# Reading a nanobody interface on a carboxymuconolactone decarboxylase-like protein

The landmark of this site is an asparagine near the end of a helix, where two of the nanobody's loops meet. The target is a carboxymuconolactone decarboxylase-like domain-containing protein from Pseudomonadota, and the binder is a 120-residue VHH.

Target sequence: MNKRELGEQRLKDVLGEKALEIINQRLGAISPDFANYIVEFTYGELYARRGLTDKSKELAAVTSLLAQHIFGLPLRSHFIGMINVGWQKEEIIELLIFLMNYLGAPTIVEAFVVLAETLKEAID

Starting binder: QVQLQESGGGLVQAGGSLRLSCAASGSTSNITRMGWYRQAPGKEREFVAGIIRAGGTSYADSVKGRFTISRDNDTVYLQMNSLKPEDTAVYYCAARETTDNPDDDYLYYWGQGTQVTVSS

Every structure and outcome here is a computer model's prediction about the interface, and none has been measured. Numbering runs sequentially along each chain, with no antibody scheme applied.

That asparagine is target N84, whose backbone hydrogen bonds to binder T32 and R96. Nearby, target I80, I83 and L119 form a hydrophobic patch under CDR2. Target E17 and K18 face the framework and the end of CDR2, while target D13, R50 and D54 face CDR3. Each trial modifies the baseline, meaning the best design so far, and is compared with it.

## The CDR3 tip near target R50

Trial 1 is N101->D + D104->Q. Binder N101 has no consistent partner, and D104 only brushes target R50. This pair of substitutions is expected to raise affinity for the target, and both enter the baseline. D101 still has no consistent partner and Q104 still only brushes R50, so the contacts don't explain the gain, and neither substitution can take the credit alone.

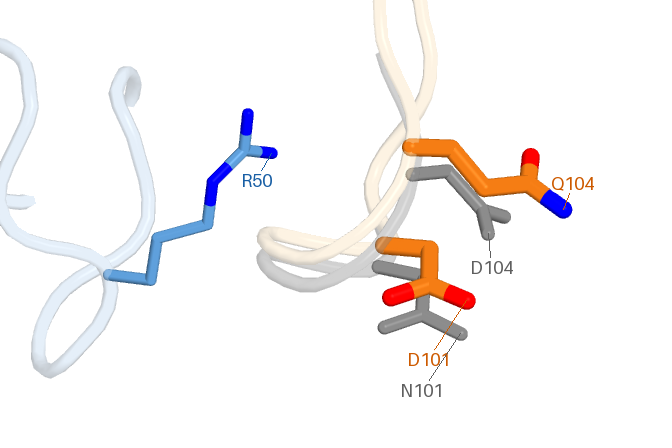
N101->D + D104->Q near target R50, with old side chains in gray, new ones in orange and target residues in blue. Dashes in these pictures mark polar contacts in a single prediction; some don't hold up in repeat predictions, and the text doesn't count them.

## CDR1 against target N84

Trial 2 is T32->S, at a threonine that rests against target N84 and hydrogen bonds to its backbone. With T32->S, the binder is predicted to grip the target less well, so T32 stays. The model cannot place this variant reliably. Serine keeps the hydroxyl but lacks the methyl group, which suggests that threonine's branched shape helps with packing or with aiming the hydrogen bond.

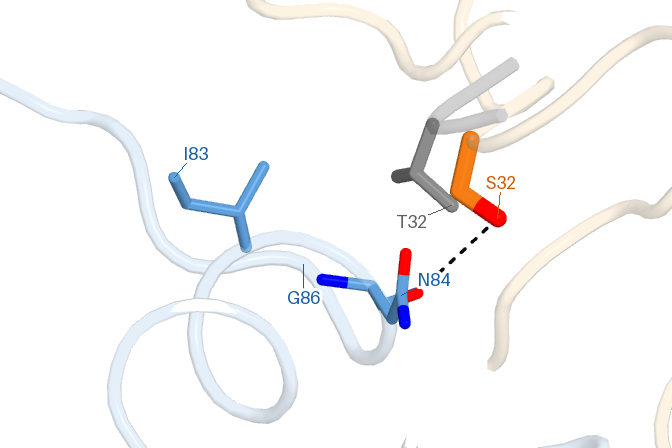
T32->S with target I83, N84 and G86.

Trial 3 is R33->Y. The arginine hydrogen bonds to target N84 and to the backbone of target K12. The R33->Y variant is predicted to bind far less avidly than the baseline and is dropped. No dependable pose emerges, but a rigid aromatic ring is plausibly a poor stand-in for a long, flexible hydrogen bond donor.

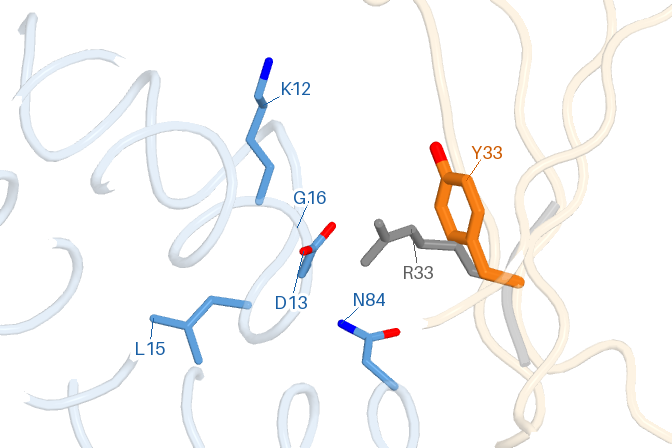
R33->Y laid onto the earlier design's pose, with target K12, D13, G16 and N84.

## The end of CDR2 and target A122

Trial 4 is Y59->W. Binder Y59 engages target K18 through its own backbone, a hydrogen bond that needs no particular side chain. Y59->W is expected to raise affinity, and it joins the baseline. The backbone bond survives, and the tryptophan now lies against target A122. The larger ring probably reaches a small nonpolar surface that tyrosine leaves uncovered.

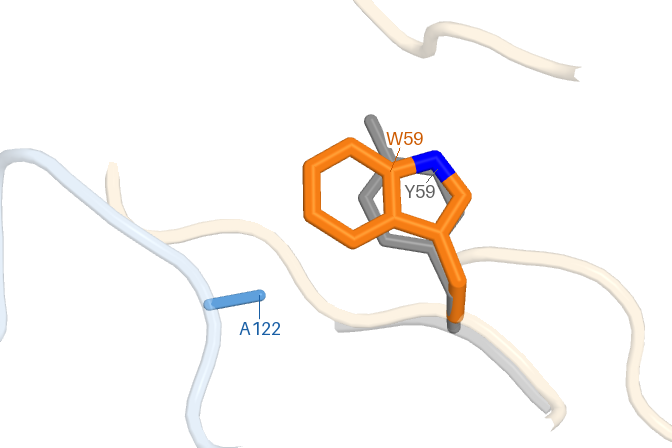
Y59->W with target A122.

Trial 5 is T57->W, at a threonine that only grazes target E121, A122 and I123. With T57->W, the binder's modelled grip is weaker, and T57 is retained. The tryptophan does settle against A122, and its backbone hydrogen bonds to that of I123. These additions don't account for the loss, a reminder that a busier interface is not automatically a better one.

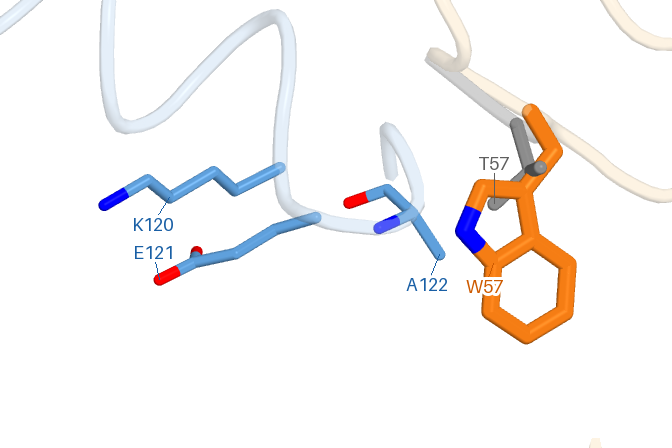
T57->W with target K120, E121 and A122.

## CDR3 along target V85 and D13

Trial 6 is T98->L + P102->Q. Binder T98 hydrogen bonds to the backbone of target V85, and P102 makes glancing contact with target R50. The double variant is predicted to bind less avidly than the baseline, so neither substitution is kept. The binder sits differently, with L98 against target R10 and A48, and Q102 without a lasting partner. Leucine has no hydroxyl to bond with, which may contribute, but the two effects cannot be separated.

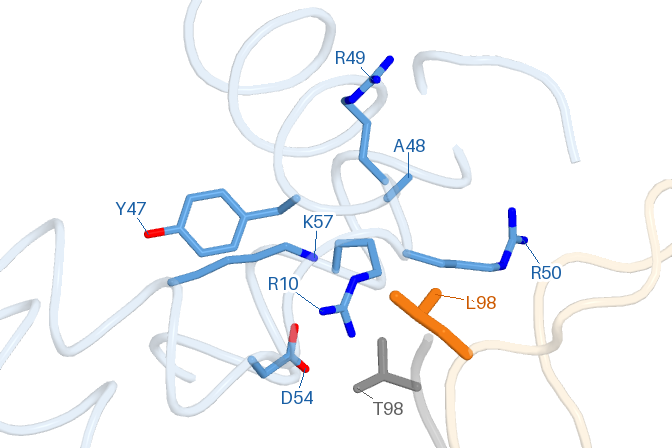
T98->L, with the old binder laid onto the new pose, among target residues including R10, A48 and R50.

Trial 7 is Y108->F, at a tyrosine that hydrogen bonds to target D13. Y108->F is expected to lower affinity, and the tyrosine stays. Phenylalanine makes no persistent contact with the target. Since the two side chains differ only by a hydroxyl, its bond to the aspartate is probably what this position contributes.

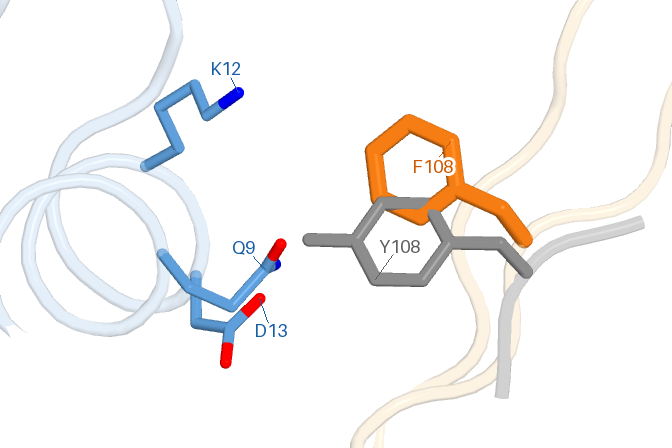
Y108->F with target Q9, K12 and D13.

## Target N84 and the neighbouring isoleucines

Trial 8 is T32->Q + R33->L. In the baseline, T32 leans on target N84 and bonds to its backbone, while R33 bonds to the backbone of target K12. With both substitutions, the binder is predicted to grip far worse, and the pair is discarded. There is no trustworthy pose to inspect. Glutamine may be too long for threonine's place, and leucine's side chain cannot hydrogen bond, but this trial alone cannot divide the blame.

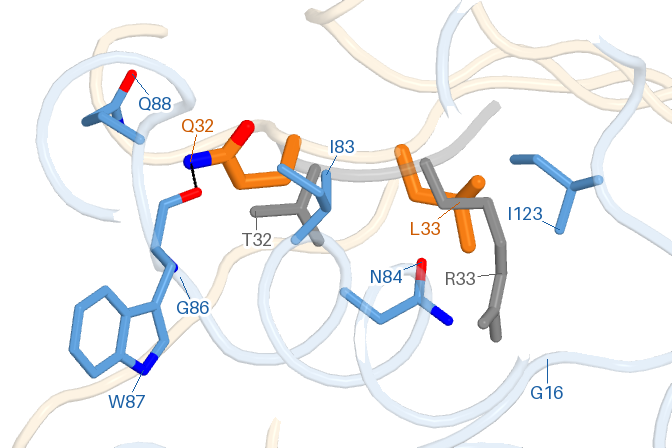
T32->Q + R33->L with target residues including G16, I83, N84 and G86.

Trial 9 is I52->S. The isoleucine nestles against target I80 and I83. The I52->S variant is computed to bind far less avidly than the baseline, so I52 remains. The model finds no convincing placement for the variant. A small polar serine would presumably leave the target's isoleucines poorly covered, giving up the benefit of burying them away from water.

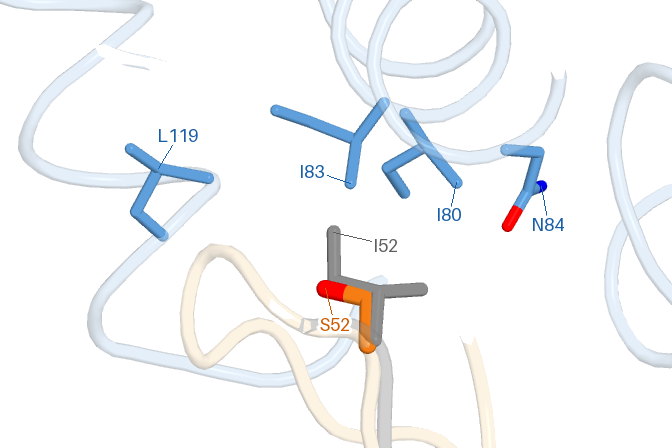
I52->S laid onto the earlier design's pose, with target I80, I83, N84 and L119.

Trial 10 is R33->L alone, again replacing the arginine that bonds to the backbone of target K12. R33->L is expected to lower affinity and is not kept. Leucine just skims target N84, and packing is lost elsewhere: binder T32 against target N84, I52 against target I80, and A54 against target L119. With tyrosine also faring poorly here, arginine's polar reach seems to help seat both CDR1 and CDR2. The drop is smaller than in trial 8, suggesting that T32->Q adds a cost of its own there.

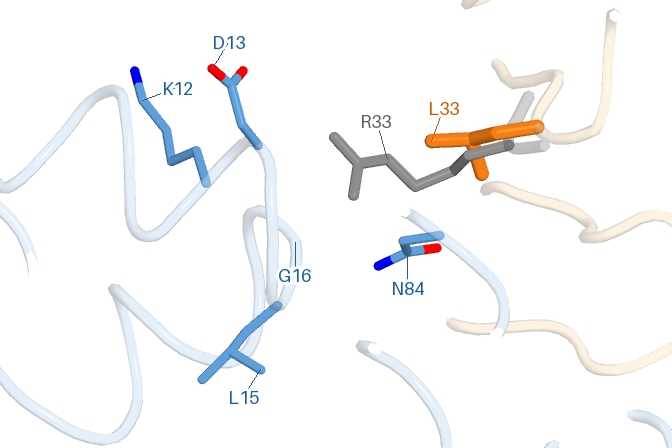
R33->L with target K12, D13, G16 and N84.

## The flanks at target K18 and R50

Trial 11 is S58->P + D103->F. Binder S58 lies against target K18, and D103 lightly touches target R50. With this pair, the predicted grip is far worse, and the baseline is unchanged. No reliable pose is available. Proline could distort the backbone beside W59's bond to K18, and phenylalanine puts a nonpolar ring in charged surroundings. Either or both could be responsible.

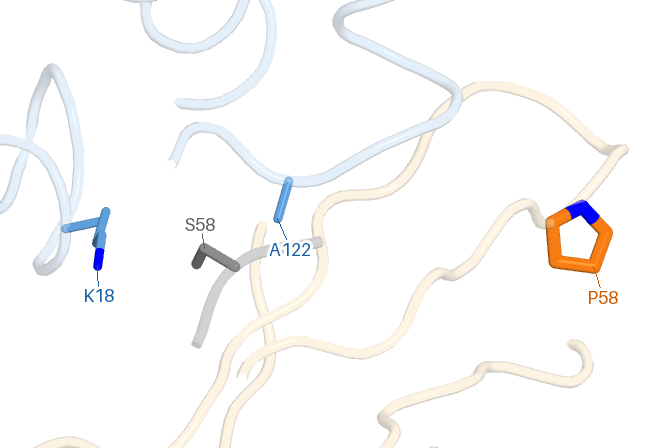
S58->P laid onto the earlier design's pose, with target K18 and A122.

Trial 12 is P102->R, at the proline on the fringe of target R50. The P102->R variant is predicted to bind more avidly than the baseline and takes its place. The arginine has no regular target partner, but the contacts around it change. Binder D100 gains a salt bridge to target K55, and the backbone of D103 bonds to target R50. Binder T98 moves its hydrogen bond from the backbone of target V85 to that of N84, while Y106 loses its packing against V85.

The benefit therefore looks indirect, perhaps because the loop can resettle without proline's ring. Trial 6 also removes this proline and fares worse, although T98->L accompanies it, so there is no evidence that just any replacement would do.

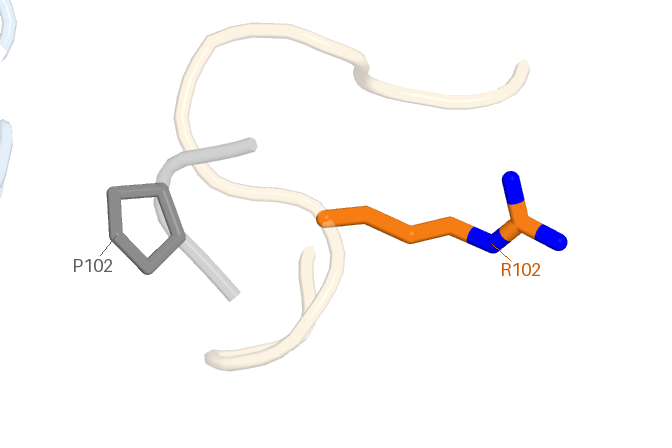
P102->R, with the old binder laid onto the new pose and no target residue close enough to draw.

## CDR2 over target I80, I83 and L119

Trial 13 is I52->Q + G55->L. Binder I52 covers target I80 and I83, while G55 has only marginal contact with target L119. Together, these substitutions are expected to lower affinity sharply, and neither is carried forward. Q52 hydrogen bonds to target N84, and L55 takes over the contact with I80 and I83. However, binder T32 loses its bond and packing with N84, and A54 comes away from L119. Covering the patch from another position seems a poor substitute for the original arrangement, though neither change is tested alone.

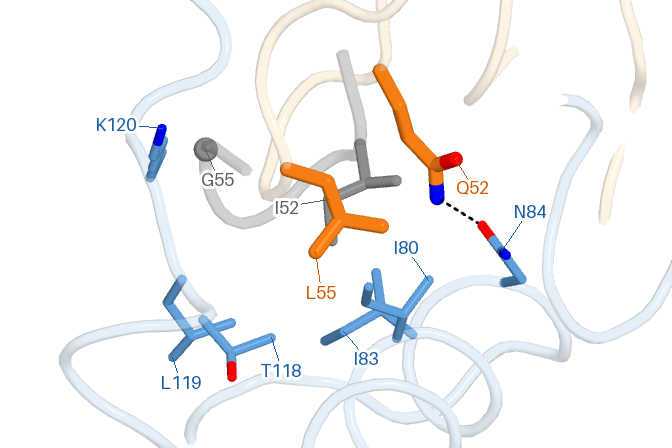
I52->Q + G55->L with target residues including I80, I83, N84 and L119.

## CDR3 between target R10 and R50

Trial 14 is Q104->R. In the current baseline, Q104 lies against target R10 and R50 and hydrogen bonds to the backbone of target R49. With Q104->R, the binder is modelled as gripping far worse, so Q104 stays. The arginine still touches R10 and R50 and bonds to the backbone of target A48, but it brings its positive charge close to theirs.

Binder Y106 regains its packing against target V85, yet T98 loses its contacts with N84 and V85, and D103 loses its backbone bond to R50. Charge repulsion probably unsettles the loop. The arginine at position 102, by contrast, is not held against these basic residues.

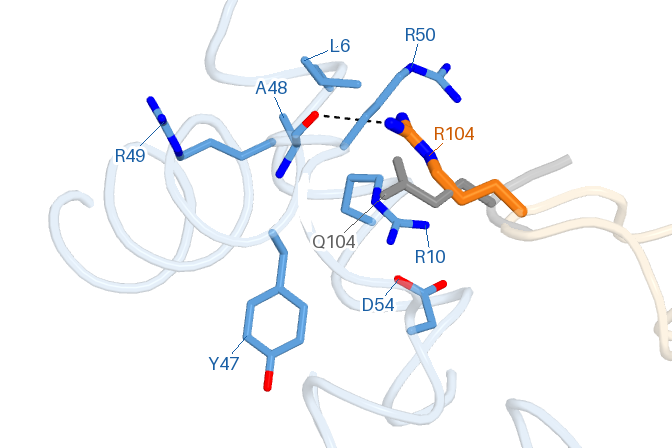
Q104->R with target residues including R10, A48, R49 and R50.

Trial 15 is Q104->Y + Y106->R. Binder Q104 has the same contacts with target R10, R49 and R50, while Y106 rests on target D13 and hydrogen bonds to target D54. This variant is predicted to bind far less avidly than the baseline and is set aside. The model does not settle on a credible pose. Tyrosine may be too bulky at 104, or arginine may fail to replace the ring at 106 despite the acidic partners nearby.

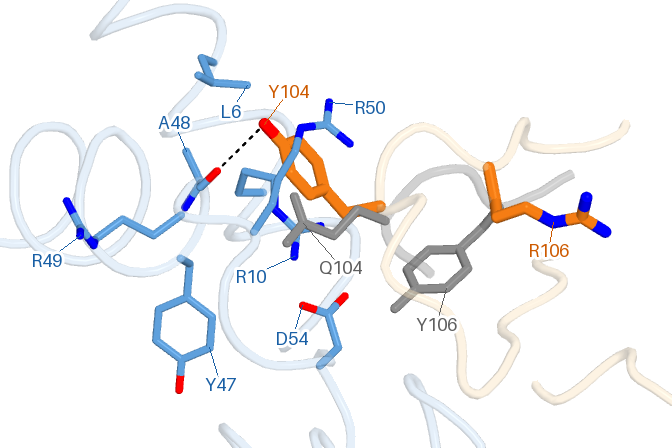
Q104->Y + Y106->R with target residues including R10, R49, R50 and D54.

## CDR2 beside target I83 and W87

Trial 16 is R53->Y, at an arginine that hydrogen bonds to the backbone of target W87. R53->Y is expected to lower affinity greatly, and R53 is kept. The variant cannot be placed with any assurance. As at position 33, a likely reading is that tyrosine cannot reproduce arginine's flexible reach to the target backbone.

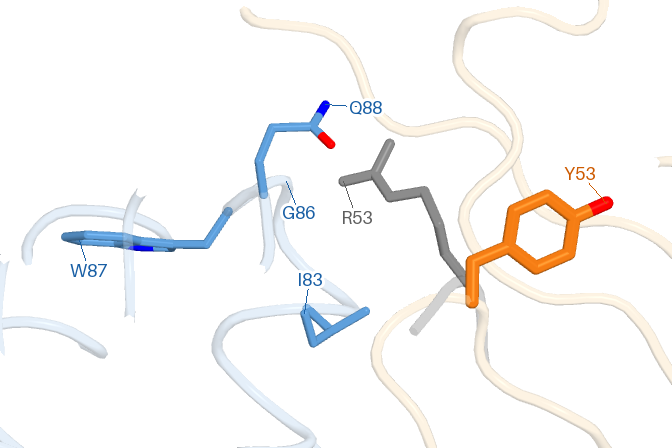
R53->Y laid onto the earlier design's pose, with target I83, G86, W87 and Q88.

Trial 17 is I52->L, exchanging the residue on target I80 and I83 for its isomer. With I52->L, the computed grip is far worse, so isoleucine stays. The binder adopts a different pose, with leucine against target N84. Leucine matches isoleucine in size and nonpolar character but branches one carbon farther out. Alongside the serine and glutamine variants, this suggests that the patch needs a particular shape as well as hydrophobicity.

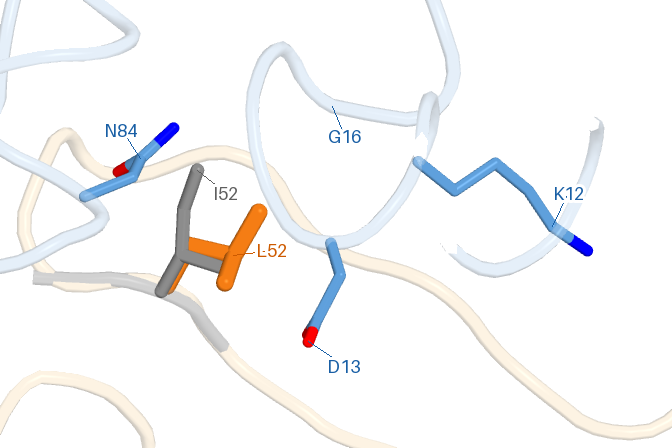
I52->L, with the old binder laid onto the new pose, beside target K12, D13, G16 and N84.

## The whole interface

The best design is the baseline from trial 12, carrying Y59->W + N101->D + P102->R + D104->Q. It is predicted to bind far better than the starting nanobody, with moderate confidence in the modelled interface.

Final binder: QVQLQESGGGLVQAGGSLRLSCAASGSTSNITRMGWYRQAPGKEREFVAGIIRAGGTSWADSVKGRFTISRDNDTVYLQMNSLKPEDTAVYYCAARETTDDRDQDYLYYWGQGTQVTVSS

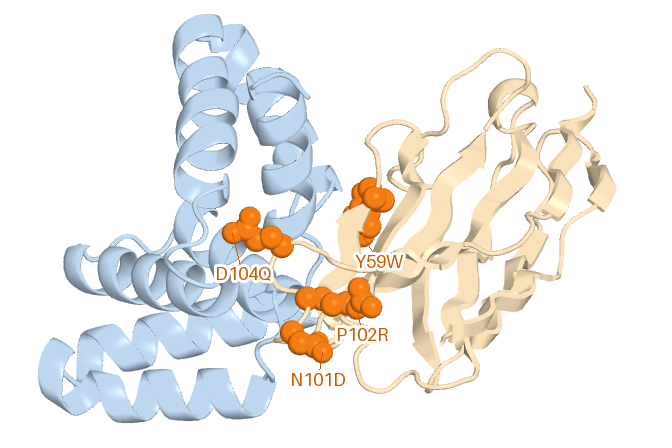
The final complex, with the target in pale blue, the binder in pale orange and side chains that differ from the start as orange spheres.

At the centre of the site, the predictions favor close fit: isoleucine at binder position 52 on target I80 and I83, with A54 alongside, and threonine at 32 against target N84. They favor arginines at 33 and 53 to reach the target backbone, and tyrosine at 108 to offer a hydroxyl to target D13. At the edge, they favor tryptophan at 59 against target A122, though not at 57. Binder Y37 and F47 on target E17, D61 on target K18, and R96 on target D13 and N84 also support the modelled interface, but no trial varies them.

In CDR3, the favored arrangement has neutral, polar Q104 between target R10 and R50, T98 bonded to the backbone of target N84, Y106 spanning target D13 and D54, and D100 paired with target K55. Arginine at 102 appears to help through the loop's shape. The predictions argue against positive charge at 104, against trading either backbone-binding arginine for tyrosine, and against assuming that conservative substitutions at 32, 52 or 108 are harmless.